Shaping a minibinder against Cas2

The target was the CRISPR-associated endonuclease Cas2 from an unclassified Candidatus Nitrotoga: MLTMICYDITDDRRRNKVARLLEGWGKRVQESVFECHITAIQQRQIFSGIAALIDAEQDKVRYYALCGKDRGKLQILGKGCKTQDIAYWLS

The starting binder was an 89-residue miniprotein: MRKYSEEEMIRIYKKMLRAELERFRRAVRENDDEDDAEIEFDPELHQRFFKRVGLDSEERTDFGEILYKIDLKAMNEIVKEVREEKRRQ

Predicted starting complex, target first:
Amino acid sequence: MLTMICYDITDDRRRNKVARLLEGWGKRVQESVFECHITAIQQRQIFSGIAALIDAEQDKVRYYALCGKDRGKLQILGKGCKTQDIAYWLS
Amino acid sequence: MRKYSEEEMIRIYKKMLRAELERFRRAVRENDDEDDAEIEFDPELHQRFFKRVGLDSEERTDFGEILYKIDLKAMNEIVKEVREEKRRQ
């Protein structure tokens, strides 16, 4: 499942730790946006990690899960490309 | 001065994590399609832990990486165990 994870974290240390975590699961496609090809189990693992790293009073994290049908509706303007399921290739 | 050593804090966390891991194990067992599973976690677990051990905001972020590694290792072990159980059935 394609999952878009977006965050708004102003503190540099917390932001860098969240980004480093997400780099292990997906591809940074914009400054604070990752595309991850993950299962619901893997989503749970990621969200546990993000919850452990953020300050719930200051930080904001959102995700949007796209099923296979909705992936065809993803549009990209400017520089960029759609990601593939890298986890499948690496497992 | 901190009340607890790192080792003591990890012991406290693992004790608090037990119920969450059993809920996770049940969810993985009951899920035949990992993409359609609704697997929730307690969003208050880490906050309760940090409050109980008395860590400030910076200490919480630093210790959070340790918690993530503990969580990830434990959940990965559960997934492997459940997959093996299902394979034998």

The site lay mainly on the target's helices. At one end, the target's Ile41 and Arg44 met the binder's first helix and the loop after it. In the middle, the target's small Ser48, Gly49, Ala51 and Ala52 faced the binder's second and third helices. The third helix also reached the target's Leu21 and Trp25 and a basic patch formed by Arg13, Arg14 and Lys17.

All structures and binding effects here were computed, not measured. Each design was compared with the parent sequence, meaning the best one found up to that point.

The first design combined Ala37Tyr, Ser57Asp, Glu65Gly and Leu72Tyr, which made predicted binding much weaker. The binder's Glu65 had formed salt bridges with the target's Lys17 and Arg20, while its Leu72 had rested against target Trp25 and Gln45. Glycine may have loosened the helix, or tyrosine crowded position 72, but the variant could not be placed reliably on the target.

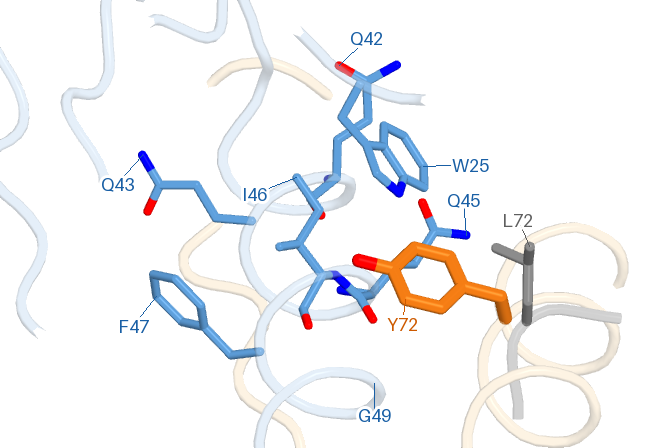
Leu72Tyr overlaid on the parent's pose near target Trp25 and Gln45, with the old side chain gray, the new one orange and target residues blue. Only one of the repeated predictions is pictured each time, with dashes for its possible hydrogen bonds; some don't hold up in repeat predictions, and the text doesn't count them.

After Phe50Tyr and Gly64Ala, predicted binding improved. Both binder positions had only grazed the target. Now Tyr50 hydrogen-bonded to the backbone of target Ala52, and the methyl group of Ala64 settled against target Ala52 and Leu53. Alanine also suits a helix better than glycine does, so either substitution could have helped. This became the parent sequence.

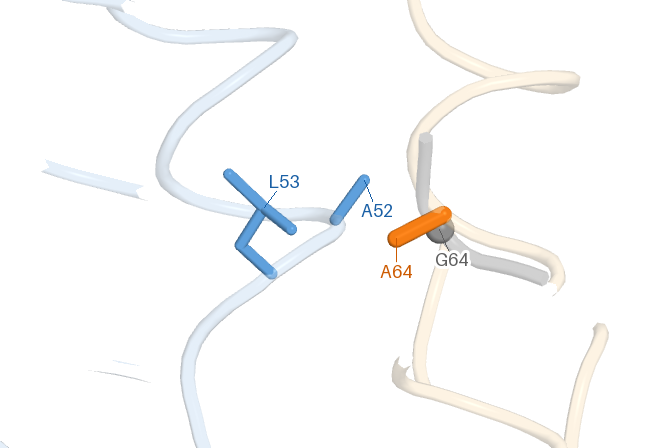
Gly64Ala beside the target's Ala52 and Leu53.

The variant with His46Pro and Thr61Leu was expected to bind about as well as the parent sequence. Pro46 kept histidine's contacts with target Ala51 and Ala52 but lost Ser48. Leu61 gave up a backbone hydrogen bond to target Lys17 and added packing against Arg14. Gains and losses may have cancelled, and neither substitution was kept.

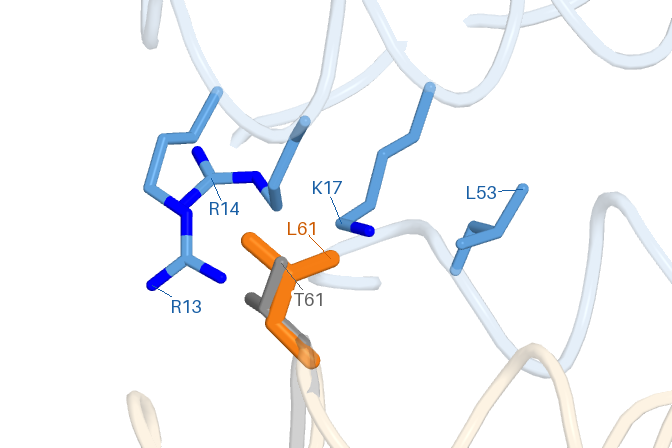
Thr61Leu among the target's Arg13, Arg14 and Lys17.

For Thr61Asp, Asp62Asn, Tyr68Leu and Asn76Trp together, the affinity prediction was sharply down. Asp61 gained a salt bridge to target Arg14 but sat near the like charge of target Asp11, and Asn62 reduced a salt bridge with target Arg13 to a hydrogen bond. Leu68 and Trp76 lost hydrogen bonds to target Trp25 and Gln45, respectively. Several costs probably added up.

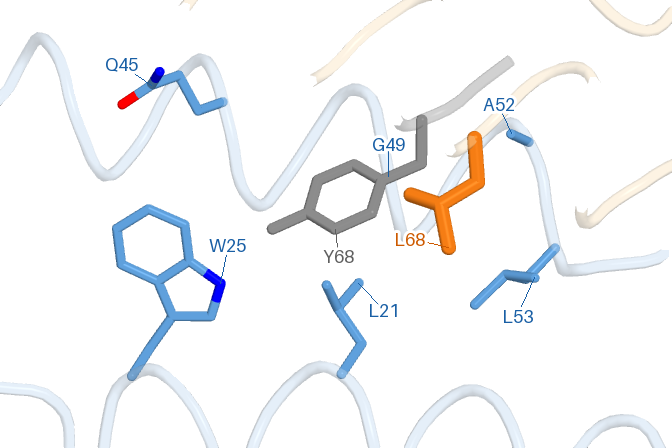
Tyr68Leu with the target's Leu21, Trp25, Gly49 and Leu53.

Tyr68Phe with Leu72Gln made modelled binding weaker. Without its hydroxyl, the ring at binder position 68 still lay on target Gly49 but lost the hydrogen bond to Trp25 and the contact with Leu21. Gln72 hardly reached target Gln45, where leucine had packed. Either loss could explain the decline.

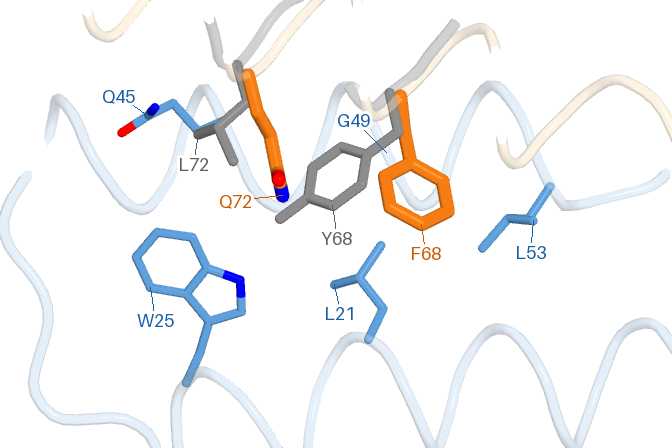
Tyr68Phe and Leu72Gln near the target's Leu21, Trp25, Gln45 and Gly49.

After Asp35Gln, Tyr50Phe, Glu58Leu and Ala64Lys, predicted binding was greatly reduced, and no dependable complex emerged. This design removed the hydroxyl that had bonded to target Ala52 and put a long, charged lysine where a methyl had met target Ala52 and Leu53. Both were plausible causes, although the binder's Asp35 and Glu58 had also touched the target, at Met1 and Arg13.

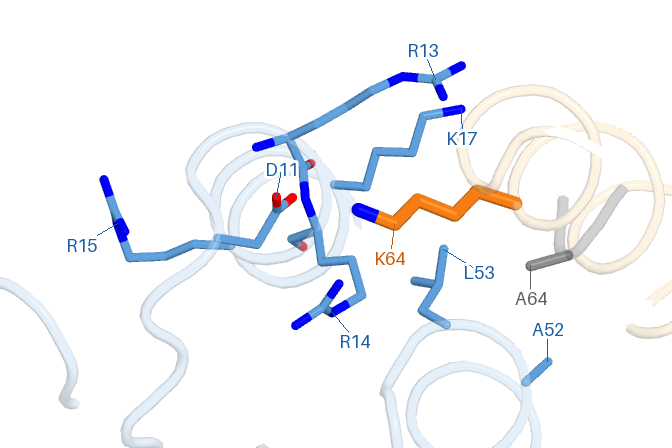
Ala64Lys overlaid on the parent's pose near target Lys17, Ala52 and Leu53.

The Ile39Ala and His46Leu variant was expected to bind far less tightly than the parent sequence. The binder's Ile39 had covered target Ile41 and Arg44, whereas alanine only brushed Arg44. Leu46 kept target Ala51 and Ala52 but lost Ser48. Proline had done the same in a design that held level, so suspicion fell more on the shortened side chain at 39.

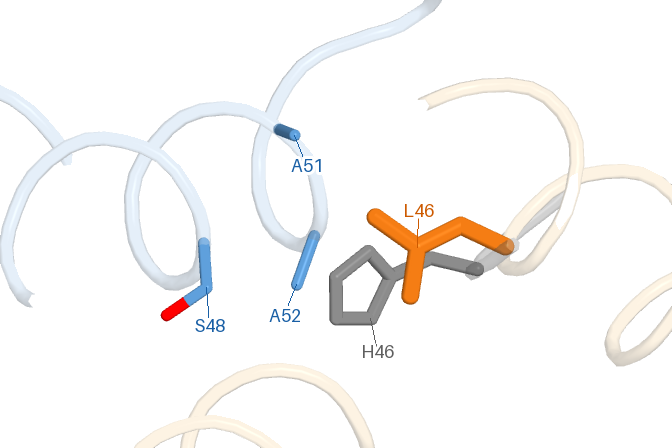
His46Leu beside the target's Ser48, Ala51 and Ala52.

With Glu20Tyr and Glu34Gln, computed affinity went down. Tyr20 made no lasting contact in place of glutamate's salt bridge to target Arg44. Gln34 lost packing against target Thr39 and Ile41, along with a backbone hydrogen bond to Ala40. The missing charge partner for the arginine was a reasonable suspect, though it was not tested alone.

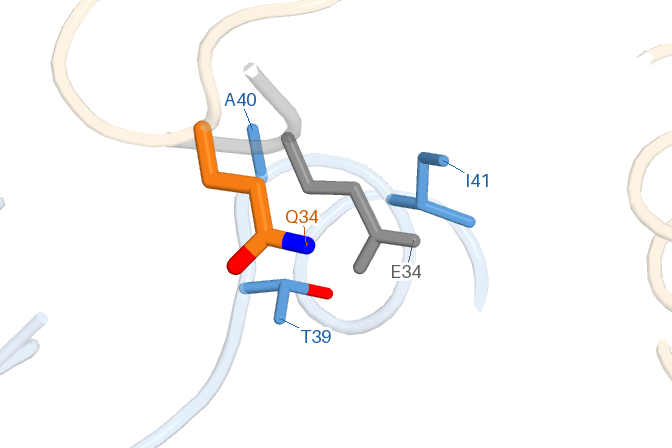
Glu34Gln next to the target's Thr39, Ala40 and Ile41.

Ala37Ser, Glu40Arg, Tyr68Met and Leu72Met made predicted binding weaker. The two loop positions stayed at the fringe of the interface, and Met72 packed against target Trp25 and Gln45. Met68 touched target Gly49 and Leu53 but could not replace tyrosine's hydrogen bond to Trp25. That loss may have mattered, as may the contacts lost by the binder's Glu34.

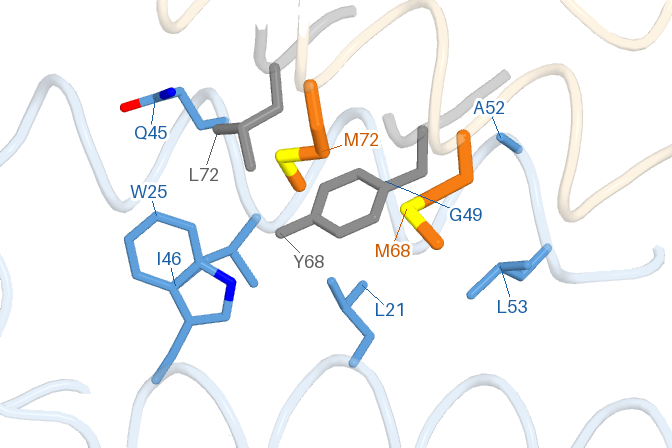
Tyr68Met and Leu72Met with the target's Trp25, Gln45, Gly49 and Leu53.

After Phe24Gln and Ala37Tyr, modelled binding fell steeply, leaving no trustworthy bound structure. The binder's Phe24 had lain across target Ile41 and Arg44, and polar glutamine would be a poor substitute for that ring. However, Ala37Tyr had also appeared in the first design, so added bulk in the loop could have shared the blame.

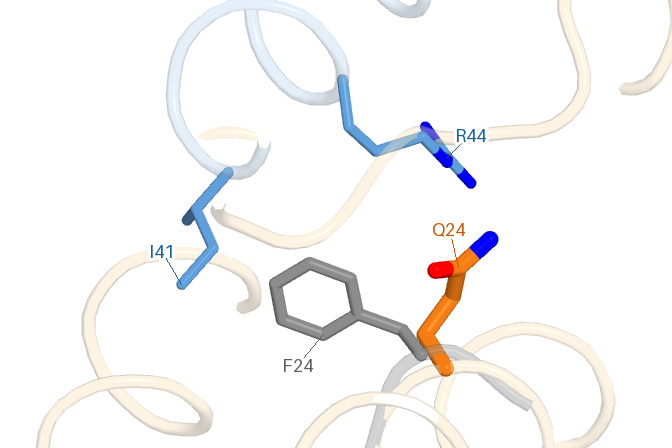
Phe24Gln overlaid on the parent's pose beside target Ile41 and Arg44.

The variant carrying Glu34Arg, Asp35Thr, Glu40Ser and Phe41Leu was predicted to bind much less tightly than the parent sequence. The binder's Phe41 had leaned on target Arg44 and Phe47, and its Glu34 on target Thr39 and Ile41. Stripping three acidic residues from a loop near an arginine may have hurt, but the variant's placement was too uncertain to show how.

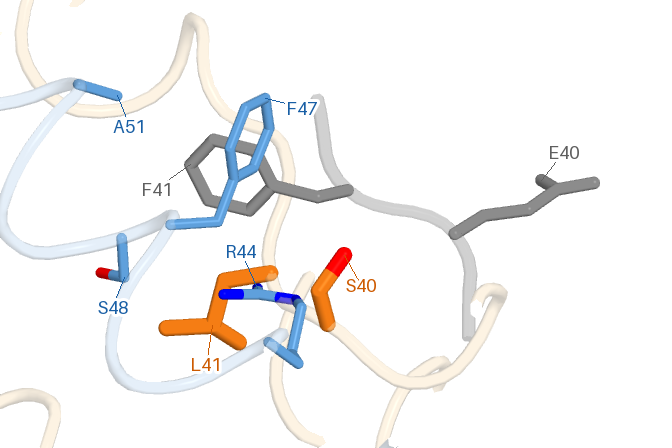
Phe41Leu and Glu40Ser overlaid on the parent's pose near target Arg44 and Phe47.

For Glu34Ala with Asp71Gln, predicted affinity was far lower. Ala34 preserved the backbone hydrogen bond to target Ala40 but lost the packing on either side of it. Gln71 still touched target Ser48, without aspartate's hydrogen bond, and the binder's His46 lost contact with that serine too. The shorter aspartate may have been better placed to meet the hydroxyl.

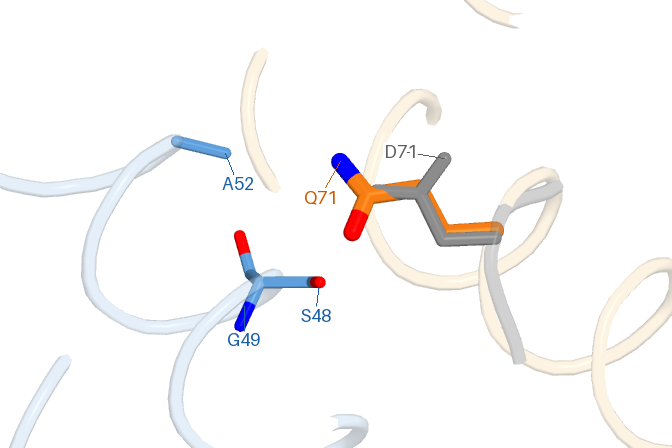
Asp71Gln beside the target's Ser48, Gly49 and Ala52.

Phe41Leu with Ala64Arg made computed binding much weaker, and the binder found no convincing position. Leucine replaced the ring that had met target Arg44 and Phe47. Arginine, like lysine earlier, was probably too large for the space against target Ala52 and Leu53. Both designs containing Leu41 had fared badly as well, so the effects could not be separated.

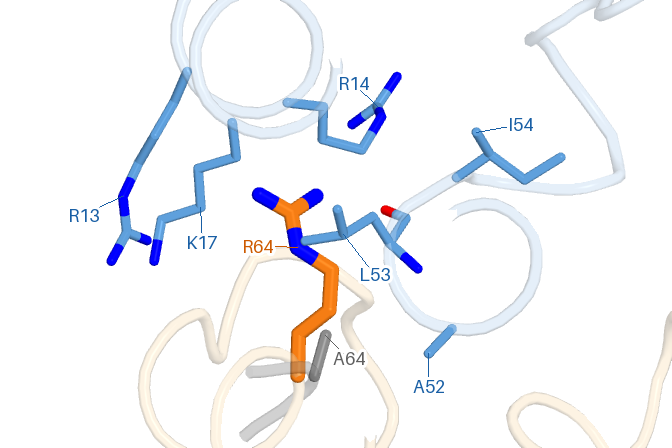
Ala64Arg overlaid on the parent's pose near target Lys17, Ala52 and Leu53.

After Tyr50His and Leu72Glu, predicted binding was greatly reduced. His50 no longer reached the backbone of target Ala52. Glu72 put a charge where leucine had packed against target Gln45, and the binder's nearby Tyr68 lost its hydrogen bond to target Trp25. The design appeared to have loosened two helices' hold at once.

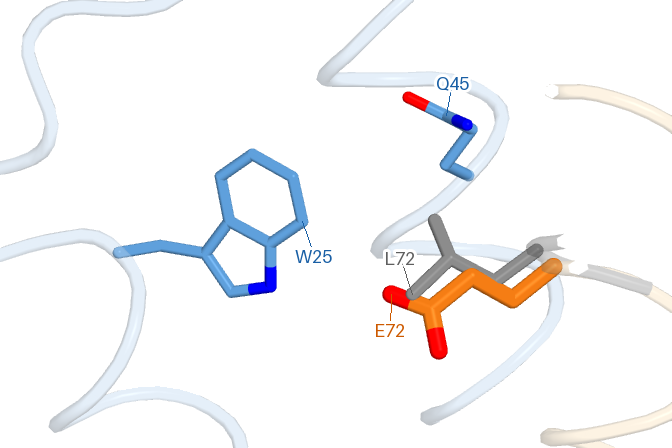
Leu72Glu near the target's Trp25 and Gln45.

The variant with Phe24Leu, Glu58His, Ala64Leu and Tyr68Val was expected to bind far more weakly than the parent sequence. It removed the rings that had met target Ile41 and Trp25, changed a residue bonded to target Arg13, and again enlarged binder position 64. With no reliable complex to inspect, lost packing and crowding remained guesses.

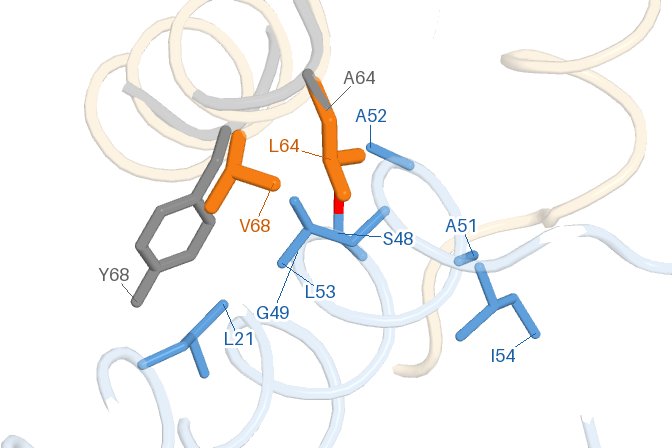
Tyr68Val and Ala64Leu overlaid on the parent's pose near target Leu21, Gly49, Ala52 and Leu53.

With Glu34Tyr and Phe41Gln, the affinity prediction was essentially flat. Gln41 lay against target Arg44 and Phe47 as phenylalanine had, while Tyr34 gave up glutamate's contacts and merely skimmed target Ala40. This suggested that neither original residue was indispensable, and that earlier declines involving Glu34 may have owed more to the accompanying substitutions. The parent sequence stayed unchanged.

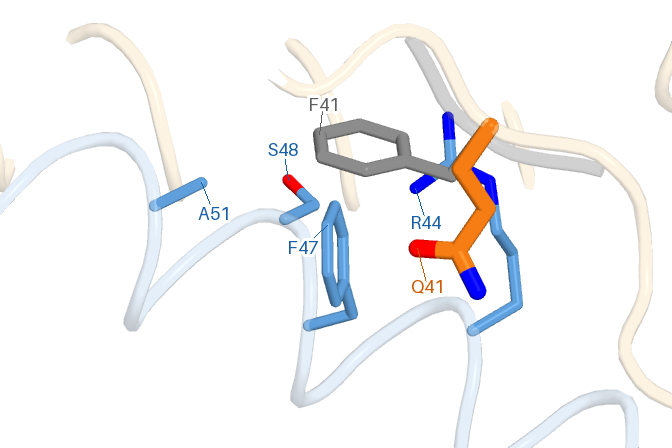
Phe41Gln with the target's Arg44, Phe47, Ser48 and Ala51.

Asn31Ser, Leu45Phe, Ser57Leu and Glu65Pro made predicted binding stronger. Leu57 packed against target Asp55, where serine had made no lasting contact, while binder positions 31 and 45 stayed off the interface. Pro65 lost the salt bridge to target Lys17, but the binder's Asp62 picked one up. The new packing may have helped, although the contacts did not explain why proline was tolerated in a helix. All four substitutions entered the parent sequence.

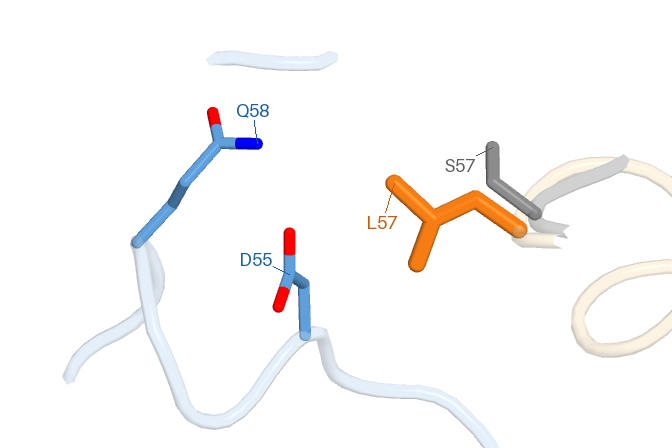
Ser57Leu beside the target's Asp55 and Gln58.

After Glu20Lys, Asp36Val, Phe41Met and Arg60Gln, predicted binding dropped far below that of the new parent sequence, with no credible bound arrangement. Lys20 reversed the charge that had paired with target Arg44, making repulsion a plausible cause. The binder's Phe41 had touched the same arginine, whereas its Asp36 and Arg60 had been peripheral.

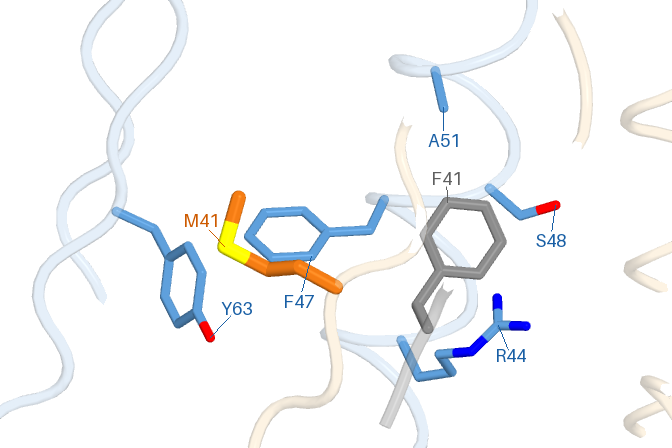
Phe41Met overlaid on the parent's pose near target Arg44, Phe47 and Ala51.

The best design overall carried Asn31Ser, Leu45Phe, Phe50Tyr, Ser57Leu, Gly64Ala and Glu65Pro. Its interface was modelled with confidence, and it was predicted to bind far better than the start.

Its sequence was: MRKYSEEEMIRIYKKMLRAELERFRRAVRESDDEDDAEIEFDPEFHQRFYKRVGLDLEERTDFAPILYKIDLKAMNEIVKEVREEKRRQ

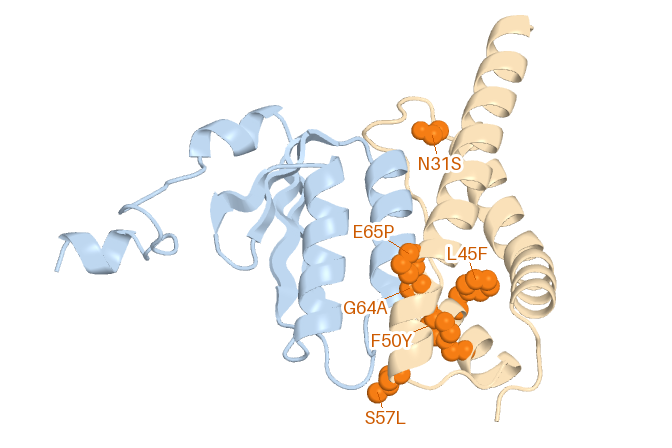
The whole final complex, with the target pale blue, the binder pale orange and the substituted side chains as orange spheres.

Because substitutions always came in groups, the lessons for single positions were inferences. Around the target's Ile41 and Arg44, the predictions favored substantial hydrophobic side chains, the binder's Phe24 and Ile39, together with an acid at position 20. At the basic patch, the best design paired its Glu58 and Asp62 with target Arg13, with Asp62 also reaching target Lys17, and it set Leu57 against target Asp55.

In the middle of the site, the predictions favored binder tyrosines at 50 and 68, bonding to the target's Ala52 backbone and Trp25. They also favored a small alanine at 64, aspartate at 71 for target Ser48, and a nonpolar leucine at 72. Binder positions 34, 41, 46 and 61 accepted some changes. The choices to avoid, by these predictions, were bulk at 64, a polar side chain at 72, smaller residues at 24 or 39, and the loss of either tyrosine hydroxyl or of the acid facing target Arg44.